The target is dynein light chain from the chimpanzee, Pan troglodytes.

Target sequence: CDRKAVIKYADMSEEMQQDSVECAAQALEKYNIEDTAAHIKKEFDKKYNPTWSCVVRRNFGSYLTHETKHFIYFYLGQVAILLFKSS

Starting nanobody, numbered sequentially along the chain: QVQLVETGGGLVQAGGSLRLSCVASGGTDSIIYMGWFRQAPGKERDFVAGIFLPIDHTYYQDSVKGRFTISRDNAKNTVYLQMNSLKPEDTAVYYCKADVDYSDDSPDDYDVWGRGTLVTVSS

Co-folded model of the target and the binder:
Amino acid sequence: CDRKAVIKYADMSEEMQQDSVECAAQALEKYNIEDTAAHIKKEFDKKYNPTWSCVVRRNFGSYLTHETKHFIYFYLGQVAILLFKSS
Amino acid sequence: QVQLVETGGGLVQAGGSLRLSCVASGGTDSIIYMGWFRQAPGKERDFVAGIFLPIDHTYYQDSVKGRFTISRDNAKNTVYLQMNSLKPEDTAVYYCKADVDYSDDSPDDYDVWGRGTLVTVSS
Repeated sequence: CDRKAVIKYADMSEEMQQDSVECAAQALEKYNIEDTAAHIKKEFDKKYNPTWSCVVRRNFGSYLTHETKHFIYFYLGQVAILLFKSS
Repeated sequence: QVQLVETGGGLVQAGGSLRLSCVASGGTDSIIYMGWFRQAPGKERDFVAGIFLPIDHTYYQDSVKGRFTISRDNAKNTVYLQMNSLKPEDTAVYYCKADVDYSDDSPDDYDVWGRGTLVTVSS
């Protein structure tokens, strides 16, 4: 279905931003929330090299991480997605 | 409600430095983003620097990289913008922005802007 995409914050190329949205939209058509996050991480590790982390939630907490290279925070409908790359 | 107050603006000569402060108060536990934007006369408000708090990621507009540094003081809910090597084209009103996360019981997230602080860089 058509989920409205809203990119809130990003530090990555516009191409990566569009890939993030497309990958997430396709994954949400096939998978539940947890499997969607795993799928997005797997696709980005393949295309853009390890190591990516993906969180798909309605709310976020703080995450323990060490130095990040890229990130995007966006909504697809009511679903919030955080995708980021660790060093 | 979250409120933001900027301080530190003023008049400075080119090549000089200023440090801006943005103090957040109110329900600050839900803030997921703090950042600085600027608006020159007759122009749109532009991104300068930001910090995405869940992963503590800082990032910058290309034109300010190496000259400006965003940092925060967790204990004081305060974000700073250290501006070095200032140029006349940096002249603008600088705004602090915070983005407040939503909860399952309240789907409304929102953003908050400060009133702005004027930075004037003379040649």

All structures and outcomes here are computed predictions, not experimental findings.

Q: The first parent, or best design so far, is the starting nanobody. What does H57Y/D109F do to it?

A: Predicted affinity decreases, so the parent stays. In CDR2, H57 hydrogen-bonds to target D11 and T68 and rests against K69 and F71, whereas tyrosine keeps only D11 and F71. In CDR3, F109 trades a salt bridge to target K8 for contact with K8 and Y9. The pose shifts and binder D99 also loses its bridge to K8. The missing polar bonds plausibly explain the decline.

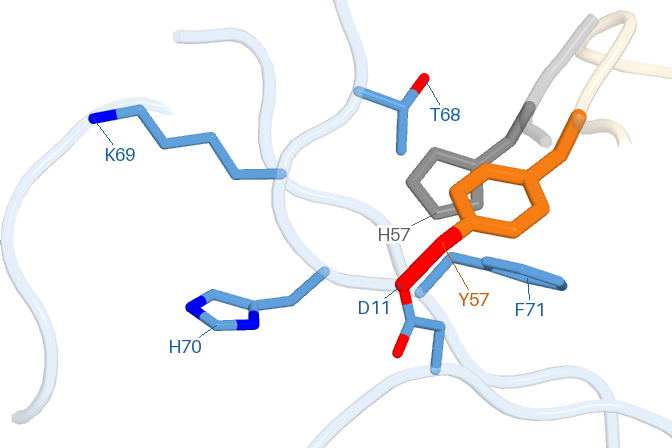
H57Y near target D11, T68, K69 and F71, with the old side chain gray, the new one orange and target residues blue. Throughout, dashed lines are the polar contacts of just the one model drawn; the description keeps to bonds found in a majority of the models.

Q: How does the candidate I32D/P54F compare?

A: It ranks far worse and cannot be placed reliably on the target. I32, in CDR1, lies against target Y73, and P54, in CDR2, touches target Y63 and forms a backbone hydrogen bond with it. Aspartate brings charge to a hydrophobic contact, while phenylalanine adds bulk and removes proline's rigidity. Either could be responsible.

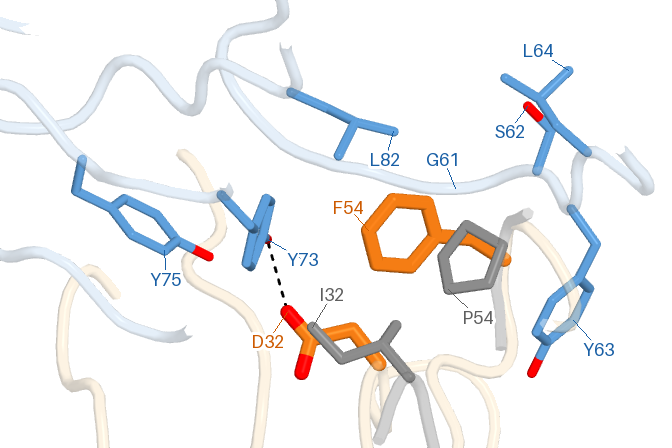
I32D/P54F beside target Y63, Y73 and L82.

Q: What follows from D101E/S103G in CDR3?

A: The candidate is predicted to bind more weakly. D101 only grazes the target, but the longer glutamate forms a salt bridge with target K8 and hydrogen bonds with Y73 and Y75. Position 103 makes little contact either way. Meanwhile, binder D99 loses its own bridge to K8, and H57 loses target K69 and the T68 backbone. The new bonds may come at the expense of existing ones.

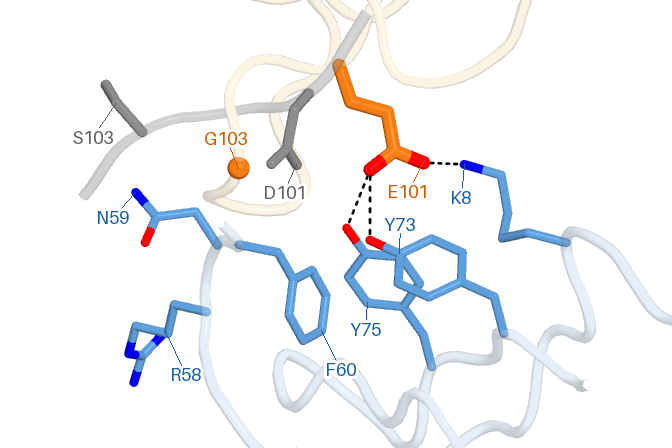
D101E/S103G with target K8, R58, Y73 and Y75.

Q: What is the effect of Y33W/F52M?

A: Predicted affinity increases, and this candidate becomes the parent. Tryptophan in CDR1 keeps tyrosine's contact with target Y9. Methionine in CDR2 keeps phenylalanine's contacts with target F71, Y73 and L82 but gives up Y9. A broader ring next to a flexible hydrophobic chain may fit this aromatic surface better, though neither substitution is tested alone.

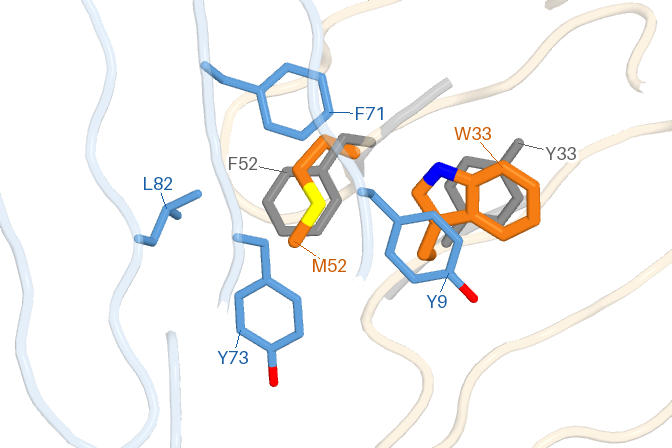
Y33W/F52M against target Y9, F71, Y73 and L82.

Q: How does the new parent respond to I32L/D99Q?

A: Predicted affinity decreases sharply, leaving no dependable pose. Leucine is as hydrophobic as isoleucine but branches differently, which may matter against target Y73. Glutamine lacks the charge D99 uses to pair with target K8, and its extra length may disturb the hydrogen bond to Y9.

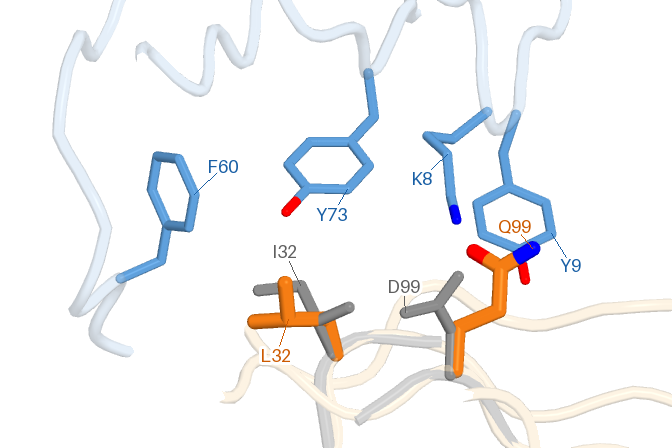
I32L/D99Q overlaid on the parent's pose, near target K8, Y9 and Y73.

Q: And to I32E/D101N?

A: This pair is predicted to impair binding severely, with the binder's placement unresolved. Glutamate puts a charge where I32 meets target Y73. In this parent, D101 forms a salt bridge with target R58 and a hydrogen bond with Y75, and neutral asparagine cannot supply the bridge.

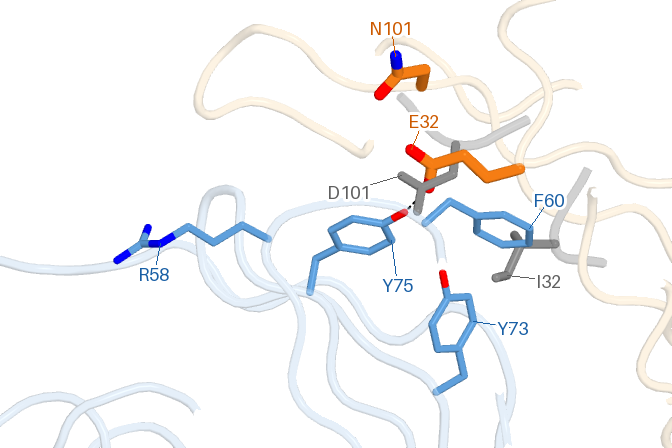
I32E/D101N near target R58, Y73 and Y75.

Q: What happens with I32K/Y102H?

A: The candidate ranks far worse and yields no trustworthy complex. Y102 in CDR3 only brushes target R58, so suspicion falls on the lysine facing target Y73. Acidic, basic and hydrophobic replacements for I32 have all fared badly, suggesting a need for its particular shape, although each came with another substitution.

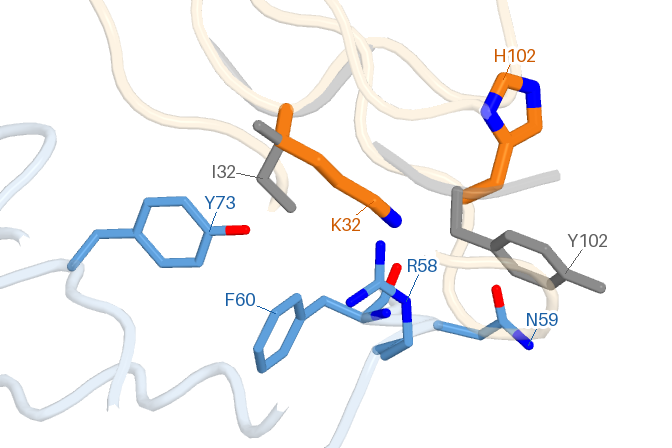
I32K/Y102H overlaid on the parent's pose, near target R58 and Y73.

Q: How does I55V/D101I fare?

A: It is predicted to bind far more weakly, and its pose is uncertain. I55 in CDR2 nestles among target Y63, T68, F71 and F84, a space that the smaller valine may underfill. Isoleucine at 101 can reproduce neither of aspartate's polar bonds, to target R58 and Y75.

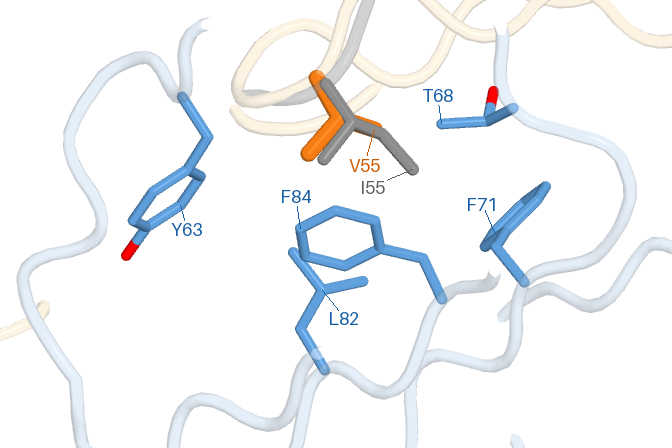
I55V overlaid on the parent's pose, among target Y63, T68, F71 and F84.

Q: What does D99S/D101Q do?

A: It is predicted to improve binding and is carried forward. Serine gives up the salt bridge to target K8 but still touches and hydrogen-bonds to Y9. Glutamine leaves target R58 and Y75 to lie against F60, and binder D109 gains contact with target Y73. Evidently these salt bridges are dispensable, so lost charge alone is an unlikely explanation for the earlier results at 99 and 101.

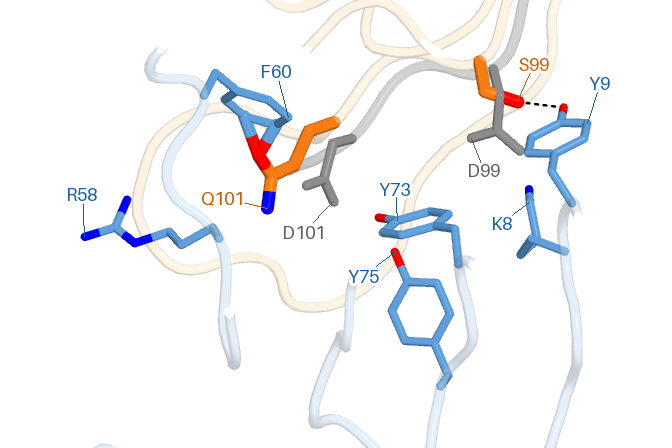
D99S/D101Q with target K8, Y9, R58, F60 and Y75.

Q: How does S30D/D109G compare with that parent?

A: It ranks better and becomes the parent. Position 30 in CDR1 has no lasting target contact before or after. D109 by now touches and hydrogen-bonds to target Y73 and Y75, all of which glycine gives up, and binder P107 loses target Q78. The contacts do not explain the gain, though glycine might let CDR3 relax.

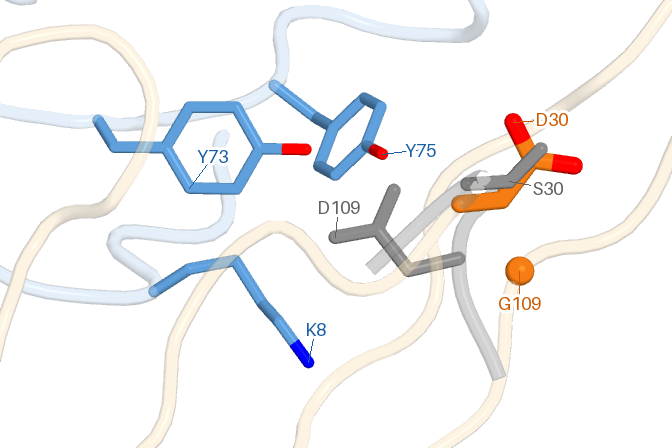
S30D/D109G, shown with target K8, Y73 and Y75.

Q: What results from W33V/P54L?

A: Predicted affinity decreases steeply, and no reliable binding mode emerges. Valine offers target Y9 much less surface than tryptophan does. Leucine replaces a proline that sits against target F60 and Y63, and it may loosen the turn that presents the backbone hydrogen bond to Y63.

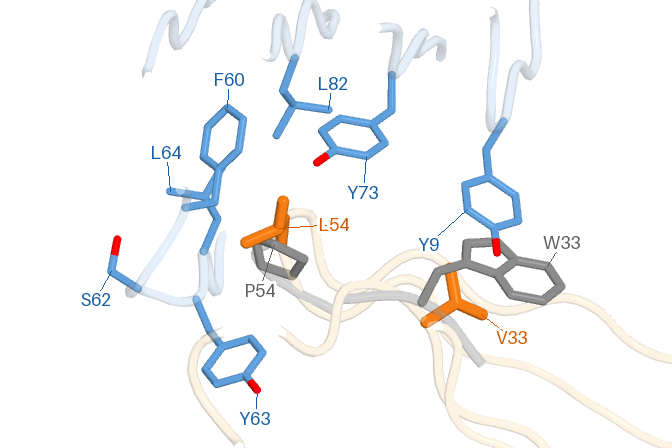
W33V/P54L near target Y9, F60 and Y63.

Q: What about I55E/S103Y?

A: The candidate ranks far worse, without a credible pose. I55 occupies its largely aromatic niche and now also makes a backbone hydrogen bond to target T65. Burying glutamate there would probably be costly. S103 has no regular target contact to lose, though tyrosine could affect the loop.

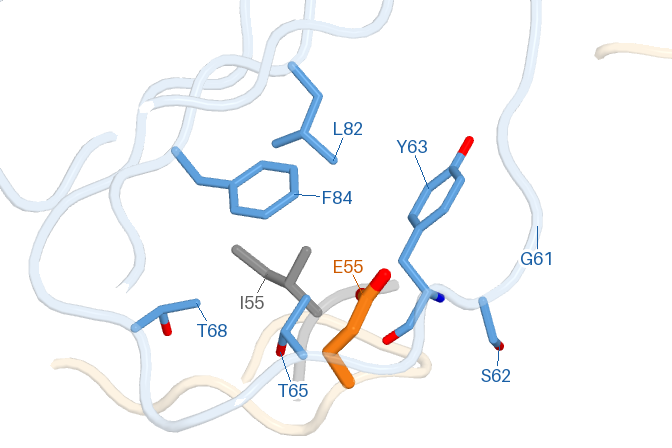
I55E overlaid on the parent's pose, near target Y63, T65, T68 and F84.

Q: What is the outcome for Y59I/Q101M?

A: A large loss of binding is predicted, and the complex is poorly defined. Binder Y59 in CDR2 lays its ring against target D11 and F71, a flat contact that isoleucine may not match. Q101 in this parent touches target N59 and F60 and hydrogen-bonds to the F60 backbone. Methionine has similar length but lacks the amide for that bond.

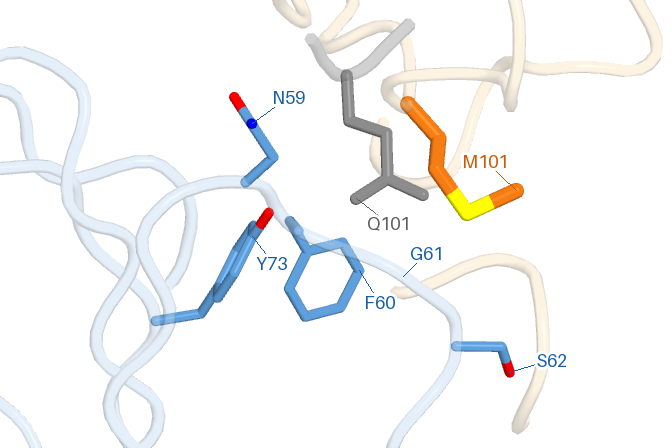
Q101M beside target N59, F60 and Y73.

Q: How does P54L/H57F, with both substitutions in CDR2, perform?

A: It is predicted to bind much more weakly, with no settled placement. Phenylalanine keeps a ring at 57 but cannot make histidine's side-chain hydrogen bonds around target D11 and T68. Leucine again displaces the proline at target F60 and Y63. Both candidates carrying P54L fare badly, which implicates it without isolating it.

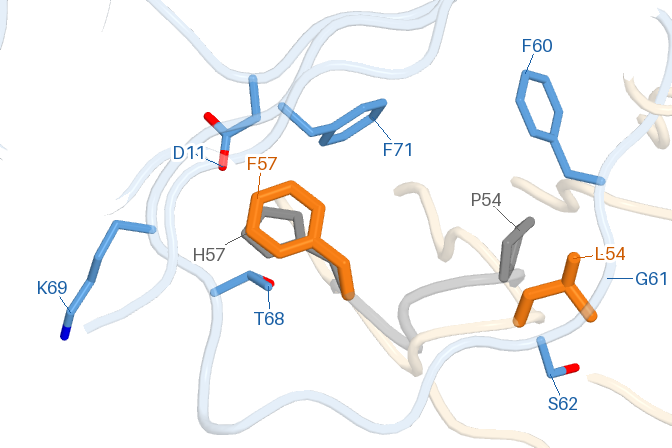
P54L/H57F overlaid on the parent's pose, near target D11, F60, T68 and F71.

Q: What does P54A/Y59H do?

A: Predicted affinity decreases greatly, and the pose is again unreliable. Histidine presents a smaller, more polar ring to target D11 and F71. Alanine is unlikely to crowd target Y63, so if position 54 is to blame across its variants, the shared cause is probably the loss of proline's shape and backbone constraint.

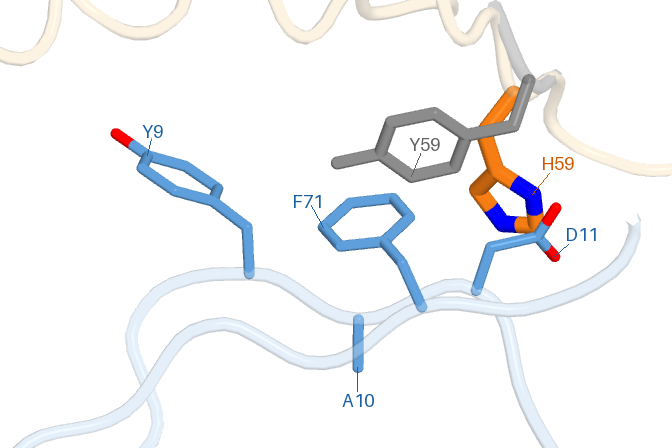
Y59H overlaid on the parent's pose, beside target Y9, D11 and F71.

Q: How does I55F/S99A rank?

A: Far worse, and the model cannot place it with confidence. Phenylalanine may overfill the space between target Y63 and F84, while alanine removes the hydroxyl that S99 offers target Y9. Smaller, charged and larger residues at 55 have all appeared in much poorer candidates, consistent with a close fit for isoleucine.

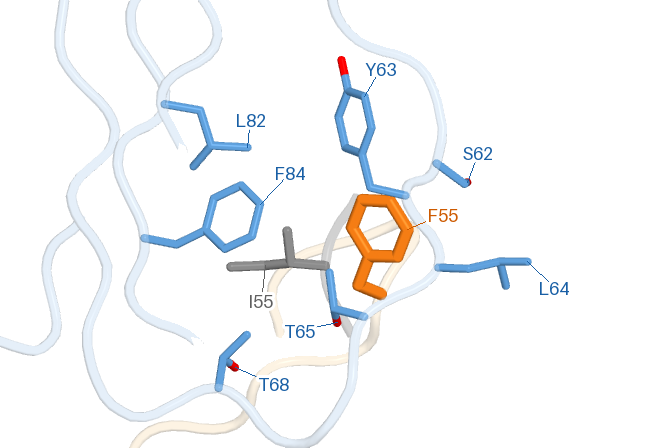
I55F overlaid on the parent's pose, among target Y63, T65, T68 and F84.

Q: What follows from S103L/D111T?

A: These CDR3 substitutions are predicted to impair binding heavily, and no firm pose is found. D111 supplies the parent's salt bridge to target K8, which threonine cannot form. S103 makes no stable contact, yet no candidate replacing it has improved, so an effect on loop shape remains possible.

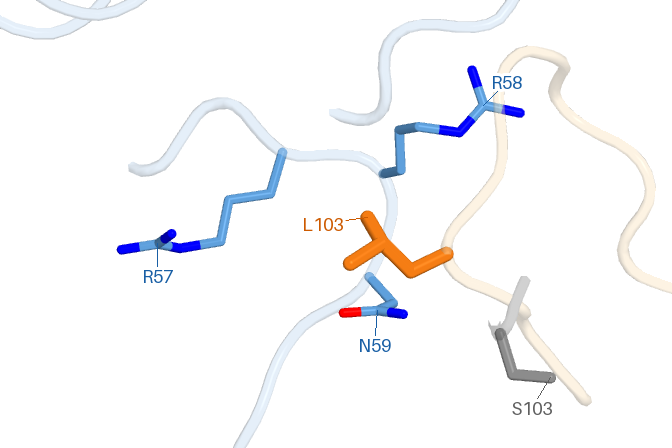
S103L overlaid on the parent's pose, near target R57, R58 and N59.

Q: What is the effect of W33E/Q101E?

A: The candidate ranks far worse, and its position on the target is doubtful. Glutamate at 33 replaces the broad ring against target Y9 with a charge. At 101 it keeps glutamine's shape but cannot donate a hydrogen bond to the backbone of target F60.

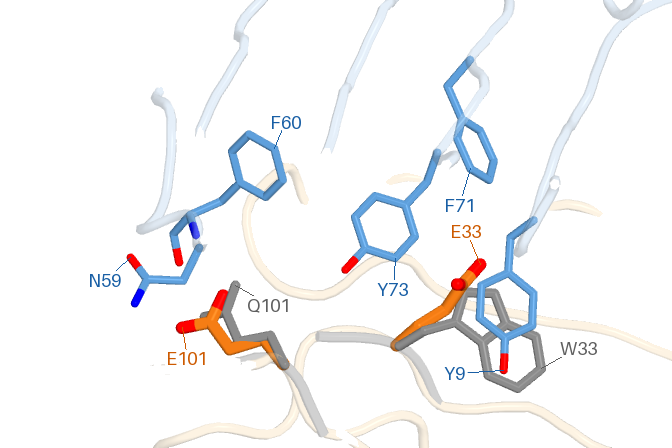
W33E/Q101E with target Y9, N59 and F60.

Q: How does M52V/Y59M fare?

A: Predicted affinity decreases drastically, with no convincing complex. Valine may be too short to span target F71, Y73 and L82 as methionine and phenylalanine do. Methionine at 59 removes the ring against target D11 and F71. Both substitutions could therefore weaken the packing around F71.

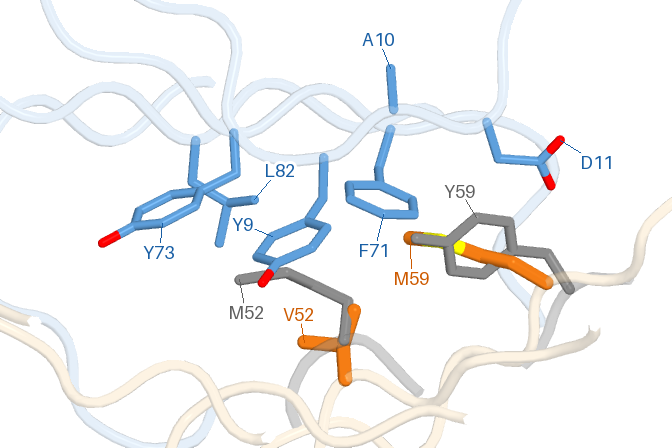
M52V/Y59M overlaid on the parent's pose, near target D11, F71, Y73 and L82.

The best design overall carries S30D/Y33W/F52M/D99S/D101Q/D109G. It ranks far better than the starting nanobody, and its interface is predicted with confidence.

Final sequence: QVQLVETGGGLVQAGGSLRLSCVASGGTDDIIWMGWFRQAPGKERDFVAGIMLPIDHTYYQDSVKGRFTISRDNAKNTVYLQMNSLKPEDTAVYYCKASVQYSDDSPDGYDVWGRGTLVTVSS

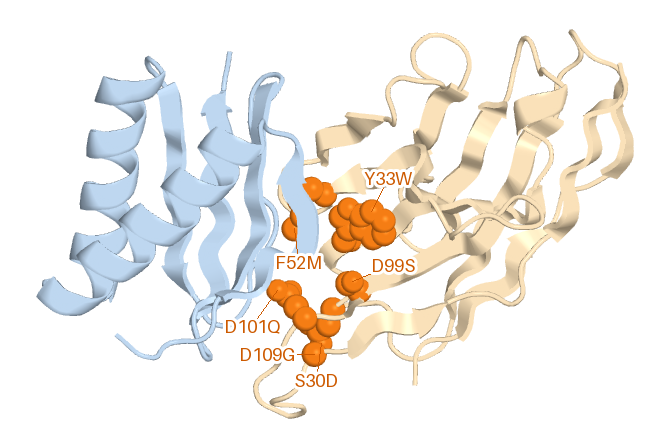
The whole final complex, with the target pale blue, the binder pale orange and side chains that differ from the start as orange spheres.

The predictions favor a binder that closely fits the target's aromatic strands and neighboring loops. Because substitutions come in pairs, each individual preference is an inference. The hydrophobic center uses isoleucine at 32 against target F60 and Y73, a large ring such as tryptophan at 33 against Y9, and a long nonpolar chain such as methionine at 52 across F71, Y73 and L82. Proline at 54 holds the backbone against target Y63, isoleucine at 55 fills the niche beside F84, and tyrosine at 59 covers D11 and F71.

Around that center, the predictions favor specific polar partners: histidine at 57 for target D11 and T68, lysine at 97 and serine at 99 for Y9, glutamine at 101 for the F60 backbone, and aspartate at 111 for K8. Glycine at 109 and aspartate at 30 are accommodated without steady contact. The predictions argue against putting charge at 32, 33 or 55, reshaping the side chains at 32 and 55, shortening those at 33 and 52, or replacing P54, H57 or Y59. They also caution against adding salt bridges for their own sake, since a candidate that gives some up can still rank better.